The site to be bound is built mostly from strands, and it poses a mixed chemical problem. Greasy side chains, several of them phenylalanines, sit among glutamates, aspartates, a lysine and a run of histidines. A binder has to cover the greasy part without stranding the charged groups, and each of its side chains must suit its own small neighborhood.

The target is a LytR/AlgR family response regulator transcription factor from Flavihumibacter fluvii, possibly one domain of it. Proteins of this family typically regulate bacterial genes by binding DNA. The binder is a nanobody. Every effect described here, like every structure, comes from a structure prediction model's rating of the interface; nothing is measured, and whether any design binds is unknown.

Target sequence: MLQEHIFFNAEKHLARIRIADIMFVESKHRHVHIFCTDNVWDLRMSLDQLQTKLPSSMFVRIHRSYLVALQHITFYMDSVVHLGDFELPVQHGKVNEFKDAIDIINRERRNRSKLLSKYKKL

Starting nanobody sequence: QVQLVESGGGLVQAGGSLRLSCAASGSISSDSLRGWYRQAPGKQRELVAAISSRGHALYADSVKGRFTLSRDNAKNTVYLQMNSLKPEDTAVYYCNVYSGDNYWGQGTQVTVSS

Co-folded model of the target and the binder:
């Protein structure tokens, strides 16, 4: 069964984040910033810890500092992932893992001519 | 202890521009999430824009394409460039920093006349 929400304490209340609304997560030091479609959240935890609480089929680690939601990716070119207006770098050693995650999603449509046209659209 | 000082508000005609500044003082991490909220009379405070330490910014739909949020970590300051202003942008604008807790400025009035 797929998890639909995560919960955390925010100031003086329990906050709920819909997993489907998460576009990407950015980390620095001991904090993560969870970029959702309509809000950004700050949590004191590591990106590794947060990644274990999210469905592994819906997210891919593209950088030591970035975890991205596959359903929100709009474009990929030159080792840069686009999520709407956001542009995030894919770390050198993670390009193959990223391409495998995308390839799984689009496998049944791939052929040589479609691959060329799809790279511009992702 | 964090203190936030907003500046740059004022009266401007529709279609005009303003640039808001928020200078932070005290012990504040360069990793903090920074943002701007606004509150019009009789309305709830709403998010305008937020920017992470790495420079990624999320904007409210009502201001996308018109407002640009930026930060200068060396000056411990964030800026909100507001272009193509509309009367519905009239509000008190509050600077916000999240650094273990939420910190708020006292607000700066922006008034857009038709």
């Amino acid at each position: 069964m797929l998890q639909e929400h995560i919960f955390f304490n925010a100031e003086k209340h329990l906050a709920r984040i819909r997993i489907a609304d998460i576009m990407f997560v950015e980390s620095k030091h001991r904090h993560v910033h969870i970029f959702c479609t309509d809000n950004v959240w700050d949590l004191r935890m590591s990106l590794d810890q947060l990644q274990t609480k999210l469905p592994s089929s819906m997210f891919v680690r593209i950088h030591r500092s970035y975890l991205v939601a596959l359903q929100h990716i709009t474009f990929y070119m030159d080792s840069v992932v686009h999520l709407g207006d956001f542009e995030l770098p894919v770390q050198h050693g993670k390009v193959n893992e990223f391409k495998d995650a995308i390839d799984i999603i689009n496998r049944e449509r791939r052929n040589r001519s479609k691959l060329l046209s799809k790279y511009k659209k992702l | 202890q964090v203190q936030l000082v907003e500046s740059g508000g004022g009266l401007v005609q529709a279609g005009g521009s303003l640039r808001l500044s928020c200078a932070a003082s005290g012990s504040i991490s360069s990793d903090s999430l920074r943002g701007w909220y606004r509150q019009a009379p009789g309305k709830q405070r709403e998010l305008v824009a937020a920017i992470s330490s790495r420079g990624h910014a999320l904007y409210a739909d009502s201001v996308k394409g018109r407002f640009t949020l930026s930060r200068d970590n060396a000056k411990n300051t964030v800026y909100l460039q507001m272009n193509s202003l509309k009367p519905e942008d009239t509000a008190v604008y509050y600077c916000n920093v999240y650094s273990g807790d939420n910190y708020w400025g006292q607000g700066t009035q922006v008034t857009v006349s038709s």

Residues are numbered sequentially along each chain as shown, not by an antibody scheme. In the nanobody, the positions discussed fall at 30–34 in CDR1, 50–58 in CDR2 and 98–102 in CDR3. In the starting pose, CDR1 and CDR2 cover most of the site, while CDR3 reaches the target's D42 through Y98 and its E11 through N102.

## Variant 1: A50→G/S53→R

Both replacements are in CDR2. A50 grazes the target's V40, and S53 brushes its E26 and K28. The calculation strongly disfavors the pair, and the best design so far is unchanged. The model finds no pose it trusts, so new contacts cannot be read. Arginine could suit E26 but would be repelled by K28, which may contribute; such light original contacts do not explain so large a loss.

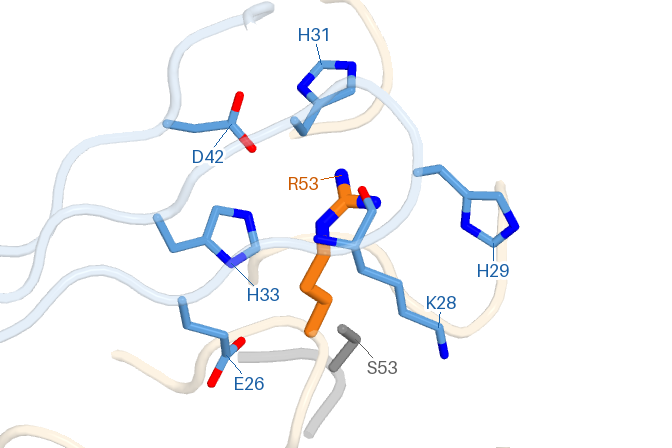
S53→R laid onto the earlier design's pose, near the target's E26 and K28, with the old side chain gray, the new one orange and the target's residues blue. Only one of the repeated predictions is pictured each time, with dashes for its possible hydrogen bonds; a bond that most other predictions lack is treated as absent in the text.

## Variant 2: D31→G/S52→K

D31, in CDR1, forms a salt bridge with the target's K28 and a hydrogen bond to its H29. S52, in CDR2, hydrogen-bonds to E26 and rests on F35. Predicted binding is much weaker with both replaced, and neither is kept. No dependable pose emerges. Glycine has no charge to offer K28, a likely part of the loss, though the lysine at 52 could matter as much.

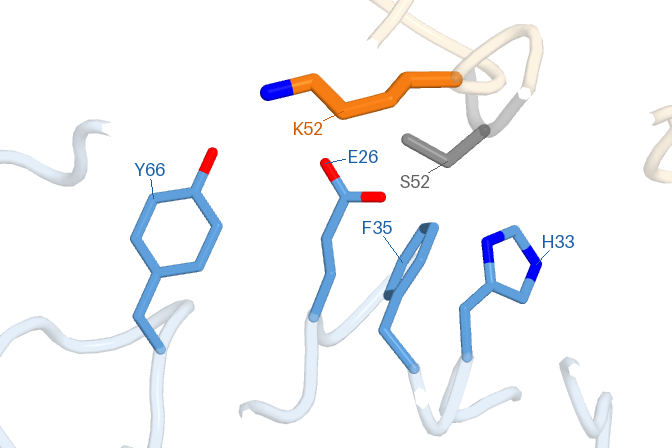
S52→K beside the target's E26 and F35.

## Variant 3: D31→L/S53→L

The same aspartate, D31, is replaced again, this time along with S53, which only grazes the target's E26 and K28. The pair is strongly disfavored by the calculation, and the best design so far stands. The bound arrangement is again uncertain. Leucine cannot form the salt bridge to K28, which probably hurts, but the leucine at 53 is not separated from it.

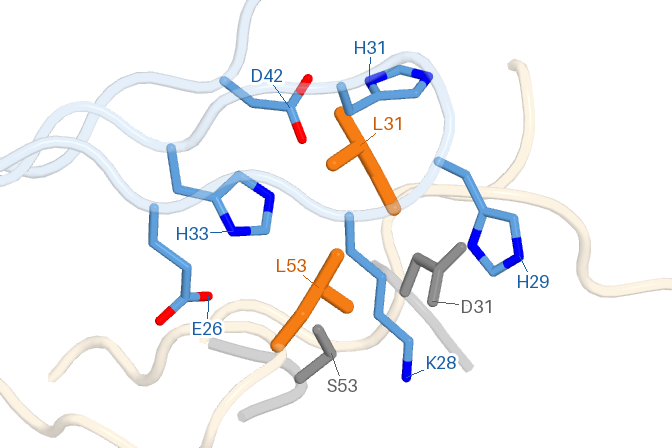
D31→L and S53→L laid onto the earlier design's pose, near the target's E26, K28 and H29.

## Variant 4: L33→Y

This is a single replacement in CDR1. L33 lies against the target's H33 and V40, a small greasy contact. With tyrosine there, predicted binding is much weaker, and leucine stays. The model no longer places the nanobody with confidence. Because nothing else changes, the effect belongs to this position; tyrosine's greater size and polarity probably suit the spot poorly.

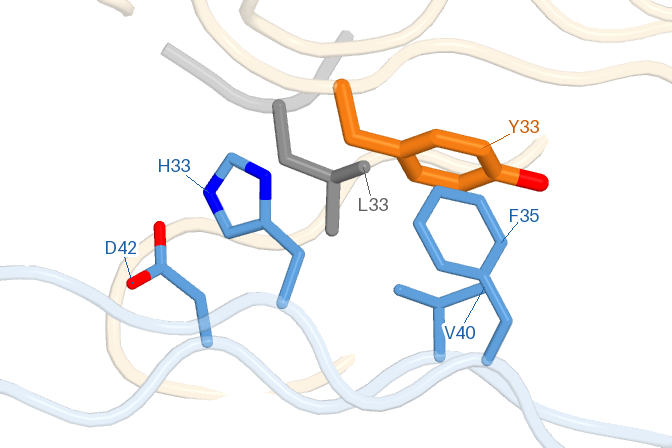
L33→Y near the target's H33 and V40.

## Variant 5: S30→Q/S53→T/L58→I/Y98→H

S30 has no lasting contact with the target, and S53 grazes E26 and K28. L58 covers a broad patch of the target: F35, D38, N39, V40 and F86. Y98 rests on D42. Together the replacements are strongly disfavored, and none is carried forward. No reliable pose results. Several of these changes are mild, and the contacts do not show which one is responsible.

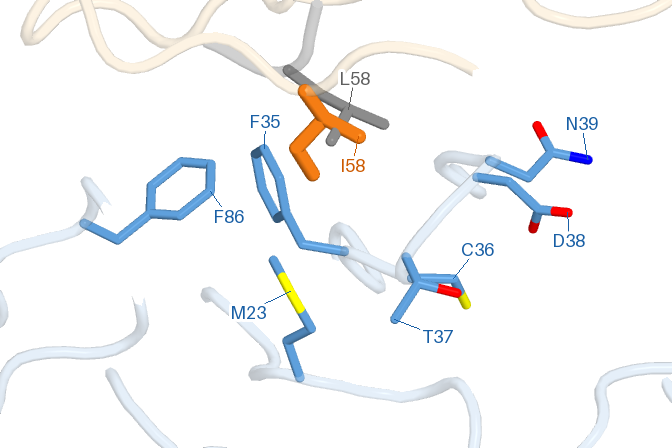
L58→I near the target's F35, N39 and F86.

## Variant 6: S32→K/S52→K/H56→G/A57→S

H56 is the center of CDR2's contact, lying against the target's F24, F35, Y66, F86 and L88 and hydrogen-bonding to E26. S52 also hydrogen-bonds to E26 and touches F35, while S32 grazes H33 and A57 grazes F35 and F86. The calculation strongly disfavors this variant, and the best design so far remains. Its pose is not trustworthy. Glycine removes the side chain that covers the aromatic patch, a probable contributor among several.

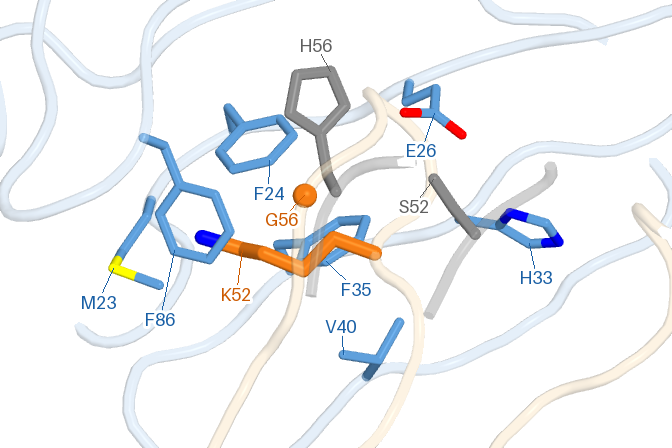
H56→G and S52→K laid onto the earlier design's pose, near the target's F24, E26, F35 and F86.

## Variant 7: D31→R/A50→V

D31 holds its salt bridge to the target's K28 and its hydrogen bond to H29; A50 brushes V40. Predicted binding falls far below that of the best design so far, which is retained. The model offers no firm placement. Arginine puts a positive charge where the lysine wants a negative one, so repulsion is a plausible cause, with the bulkier valine at 50 as a possible second.

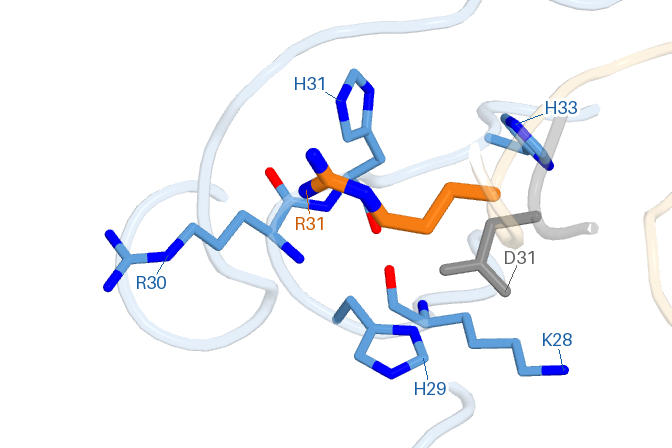
D31→R laid onto the earlier design's pose, near the target's K28 and H29.

## Variant 8: S30→T/H56→Y

S30 makes no lasting contact with the target. H56 covers F24, F35, Y66, F86 and L88 and hydrogen-bonds to E26. The pair is strongly disfavored by the calculation, and histidine and serine both stay. No confident arrangement is found. Tyrosine is aromatic too, so aromaticity alone seems not to be enough; its larger size may be the difficulty, although the change at 30 comes with it.

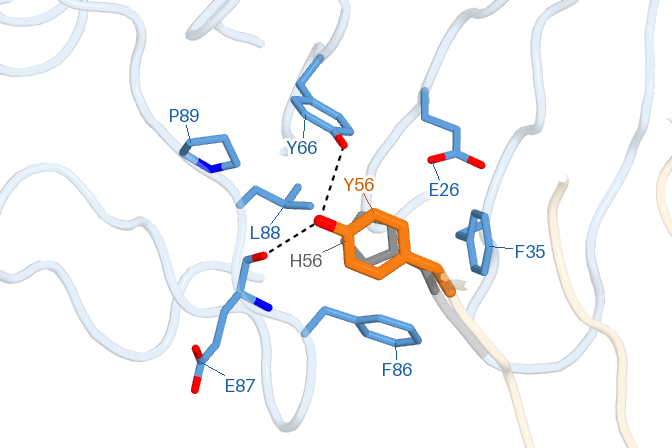
H56→Y near the target's E26, Y66, F86 and L88.

## Variant 9: S53→G/R54→S/L58→F/G100→Y

R54 lies against the target's E26 and Y66 and hydrogen-bonds to S65 and to the backbone of S27. L58 covers F35, D38, N39, V40 and F86. S53 only grazes the target, and G100, in CDR3, has no lasting contact. This variant is favored by the calculation, and all of its replacements are carried forward.

S54 now hydrogen-bonds to the target's E26 and K28, and F58 covers F35, D38, N39 and V40, no longer F86. H56 trades its hydrogen bond to E26 for one to Y66. G53 and Y100 have no steady contact. A small polar side chain at 54 and an aromatic one at 58 plausibly suit their neighbors, but the gain belongs to the set.

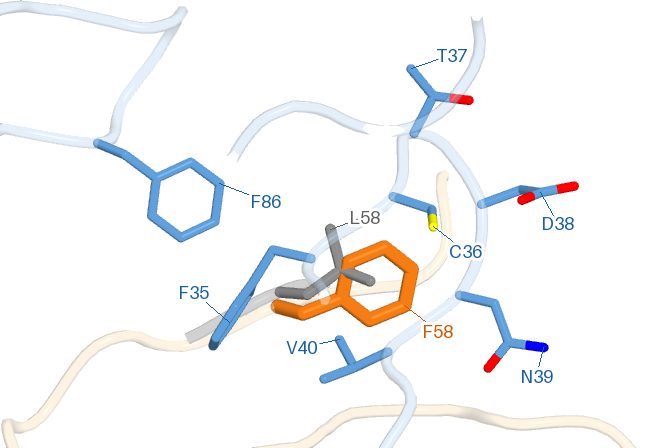
L58→F near the target's F35, D38, N39 and V40.

## Variant 10: S52→T/S54→L/F58→K/S99→A

In the new best design so far, S52 hydrogen-bonds to the target's E26, S54 to E26 and K28, and F58 covers F35, D38, N39 and V40. S99, in CDR3, grazes D42. Predicted binding is much weaker with these replacements, and none is kept. No pose can be relied on. Leucine cannot hydrogen-bond to E26 and K28, and lysine is a charged substitute for an aromatic ring; either could contribute.

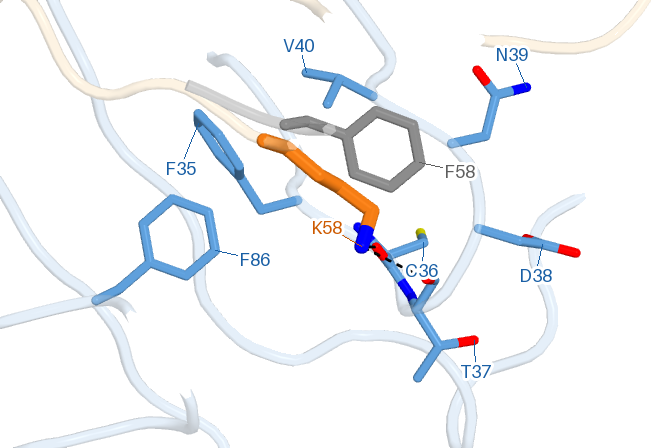
F58→K near the target's F35, D38, N39 and V40.

## Variant 11: S52→K/F58→S

S52 hydrogen-bonds to the target's E26, and F58 covers F35, D38, N39 and V40. The calculation strongly disfavors replacing both, so the best design so far does not change. The model cannot settle the complex. Lysine's charge should suit E26, so charge matching evidently does not rescue the variant; serine, being small and polar, probably leaves the greasy patch under 58 poorly covered.

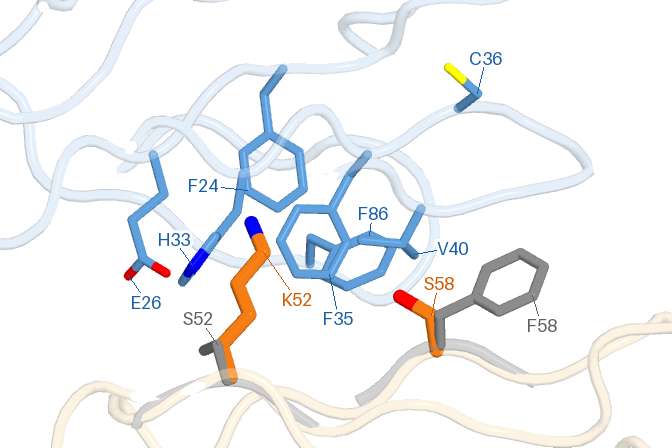
F58→S and S52→K laid onto the earlier design's pose, near the target's E26, F35 and V40.

## Variant 12: Y98→F

Here one CDR3 side chain changes by the loss of a hydroxyl. Y98 rests on the target's D42 and has no hydrogen bond to the target. Predicted binding is stronger with phenylalanine, which is carried forward. F98 still lies against D42, so the contact looks much the same. Since this is the only change, the gain belongs to it; a likely reason is that the hydroxyl is polar yet has no partner on the target.

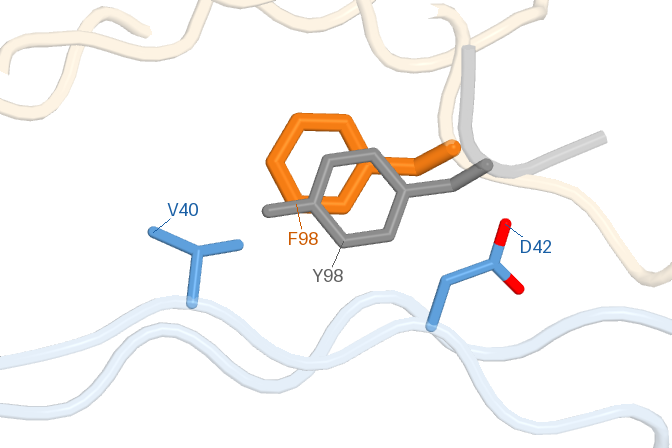
Y98→F near the target's V40 and D42.

## Variant 13: R34→M/G53→S

R34, in CDR1, has no lasting contact with the target, and neither does G53. The calculation favors this pair, and both replacements join the best design so far, returning position 53 to its original serine. M34 still has no steady contact, S53 merely grazes the target's K28, and the binder's L47 no longer touches N39. These contacts do not explain the gain, nor can it be divided between the two positions.

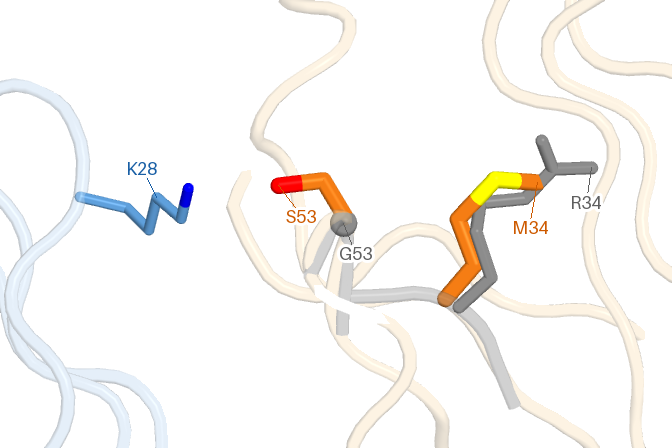
G53→S and R34→M, with the target's K28.

## Variant 14: F58→R/F98→Y/S99→Y/N102→K

F58 covers the target's F35, D38, N39 and V40, and F98 lies against V40 and D42. S99 hydrogen-bonds to D42 through both its backbone and its side chain, while N102 grazes E11. This variant is strongly disfavored, and nothing is carried forward.

This time there is a pose to read. R58 rests on F35, T37, V40 and F86, and its side chain hydrogen-bonds to the backbone of C36 and T37. Y98 shifts to W41 and D42, Y99 contacts and hydrogen-bonds to H31, and K102 loses touch. The binder's D31 gains contact with H29 and hydrogen bonds to H29 and H33. New contacts clearly do not guarantee a better prediction; losing S99's bonds to D42 may be part of the cost.

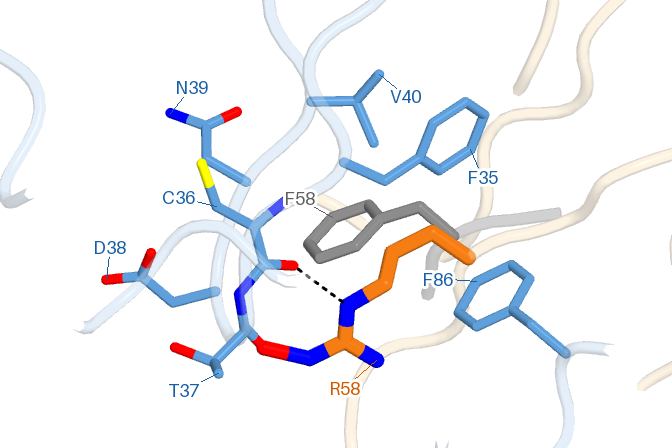
F58→R near the target's F35, C36, T37 and V40.

## Variant 15: S53→Y

S53 alone is replaced. It grazes the target's K28 and does little else. Predicted binding is weaker, a plain loss rather than a collapse, and serine stays. Y53 still only brushes K28, while S54 loses its hydrogen bond to K28 and S99 its side-chain hydrogen bond to D42. The binder's L47 touches N39 again. The bulky ring probably disturbs its surroundings without earning a contact of its own.

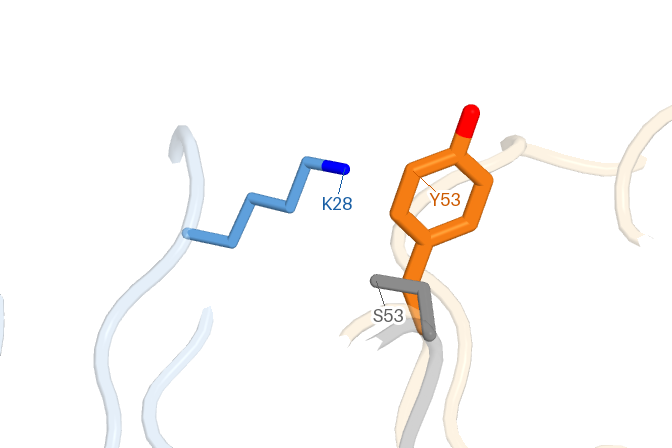
S53→Y near the target's K28.

## Variant 16: L33→Y/S52→K/F58→V/F98→R

L33 rests on the target's H33 and V40, S52 hydrogen-bonds to E26, F58 covers F35, D38, N39 and V40, and F98 lies against V40 and D42. Together these replacements are strongly disfavored by the calculation, and none survives. The pose is unreliable. L33→Y gives a large loss by itself in the starting design, so it probably contributes here; the shares of the others remain unknown.

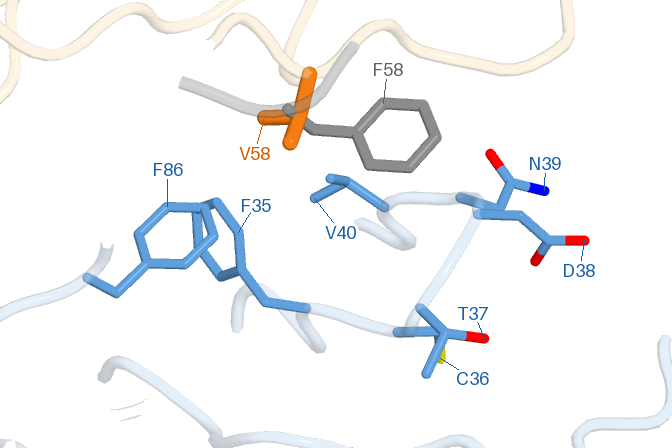
F58→V near the target's F35, D38, N39 and V40.

## Variant 17: D31→G/L33→H/H56→W/F58→M

D31 now lies against the target's K28, and L33 against H33 and V40. H56 covers F24, F35, F86 and L88 and hydrogen-bonds to Y66; F58 covers F35, D38, N39 and V40. Predicted binding is much weaker, and the best design so far is kept. No credible pose appears. Tryptophan is far larger than histidine and may not fit at 56, but every one of these positions carries contact, so the loss cannot be assigned.

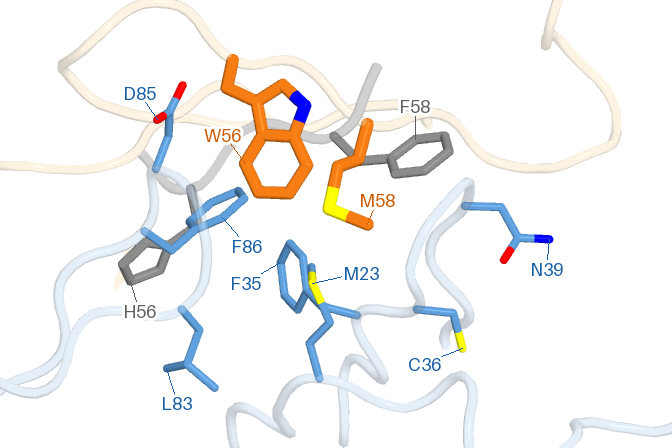
F58→M and H56→W near the target's F35, N39 and F86.

## Variant 18: S53→H/F58→G

S53 grazes the target's K28, while F58 covers F35, D38, N39 and V40. The calculation strongly disfavors the pair, and both original residues stay. The model does not commit to a bound pose. Glycine has no side chain to cover the greasy patch, the likelier source of trouble, although histidine at 53 also adds bulk.

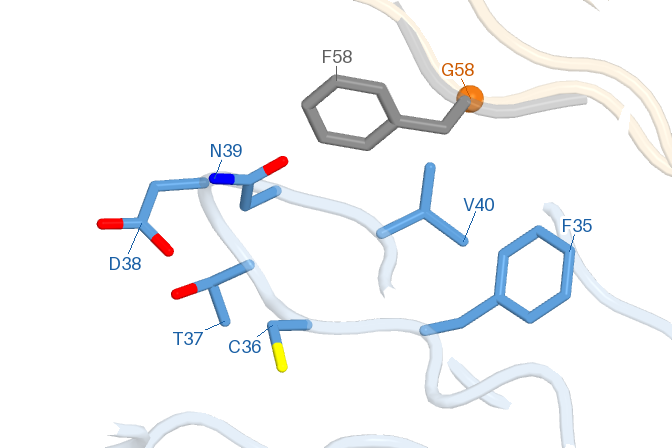
F58→G laid onto the earlier design's pose, near the target's F35, D38, N39 and V40.

## Variant 19: D31→E/L33→K/S52→G/S99→G

D31 lies against the target's K28, L33 against H33 and V40. S52 hydrogen-bonds to E26, and S99 to D42 through its backbone and side chain. Predicted binding is much weaker with all of them replaced, and none is adopted. The complex has no dependable pose. Glutamate keeps the charge at 31, but lysine at 33 swaps a greasy side chain for a charged one, and the glycines lose the serine hydroxyls; any of these may matter.

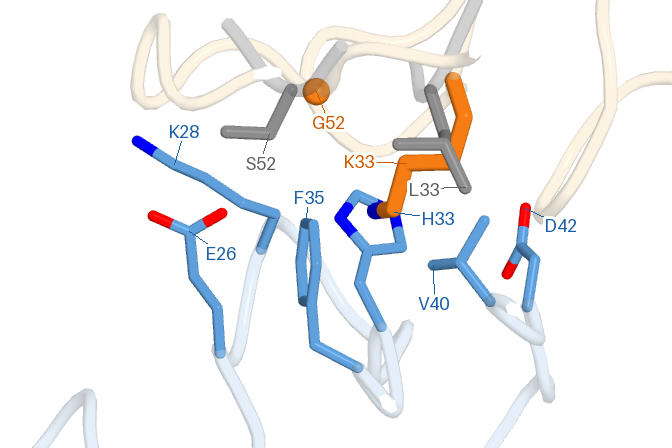
L33→K and S52→G laid onto the earlier design's pose, near the target's E26, H33, F35 and V40.

## The design that stands

The best design overall is the one formed at variant 13. It differs from the start by R34→M, R54→S, L58→F, Y98→F and G100→Y, and the calculation favors it by a large margin, with a confident predicted interface.

Final nanobody sequence: QVQLVESGGGLVQAGGSLRLSCAASGSISSDSLMGWYRQAPGKQRELVAAISSSGHAFYADSVKGRFTLSRDNAKNTVYLQMNSLKPEDTAVYYCNVFSYDNYWGQGTQVTVSS

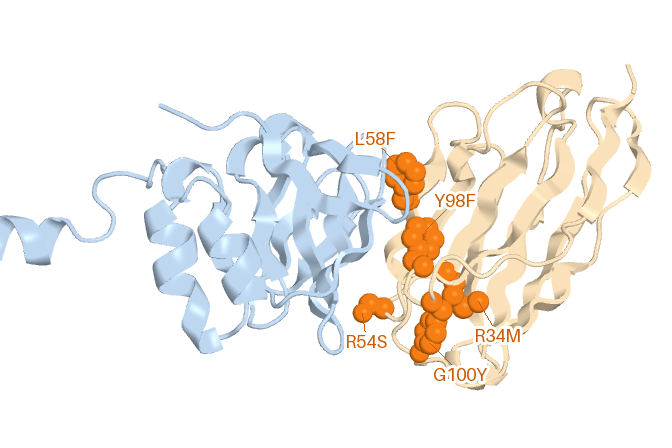
The whole final complex, with the target pale blue, the binder pale orange and the side chains that differ from the start shown as orange spheres.

## What this target wants from a binder

The predictions favor a greasy core with small polar residues around it. At the binder's 58, a large aromatic side chain suits the target's F35 and V40: phenylalanine is in the best design, and every later replacement there, whether charged, small or merely greasy, appears in a strongly disfavored variant. None of those changes was made alone, so the preference is likely rather than proven. At 56, histidine covers F24, F35, F86 and L88; glycine, tyrosine and tryptophan all appear only in poor variants, again with company.

Two positions give cleaner lessons. Leucine at 33 suits H33 and V40, and tyrosine alone there brings a large predicted loss. At 98, phenylalanine is favored over tyrosine beside V40 and D42.

The charged neighbors call for modest partners. Aspartate at 31 suits K28, and serines at 52, 54 and 99 serve E26, K28 and D42. Lysine at 52 is best avoided: it fares badly in every variant that carries it, despite the nearby glutamate, though never by itself. Position 53 is best kept small, since tyrosine alone weakens predicted binding there. Methionine at 34 and tyrosine at 100 arrive with gains, but they touch nothing steadily, and their value remains unexplained.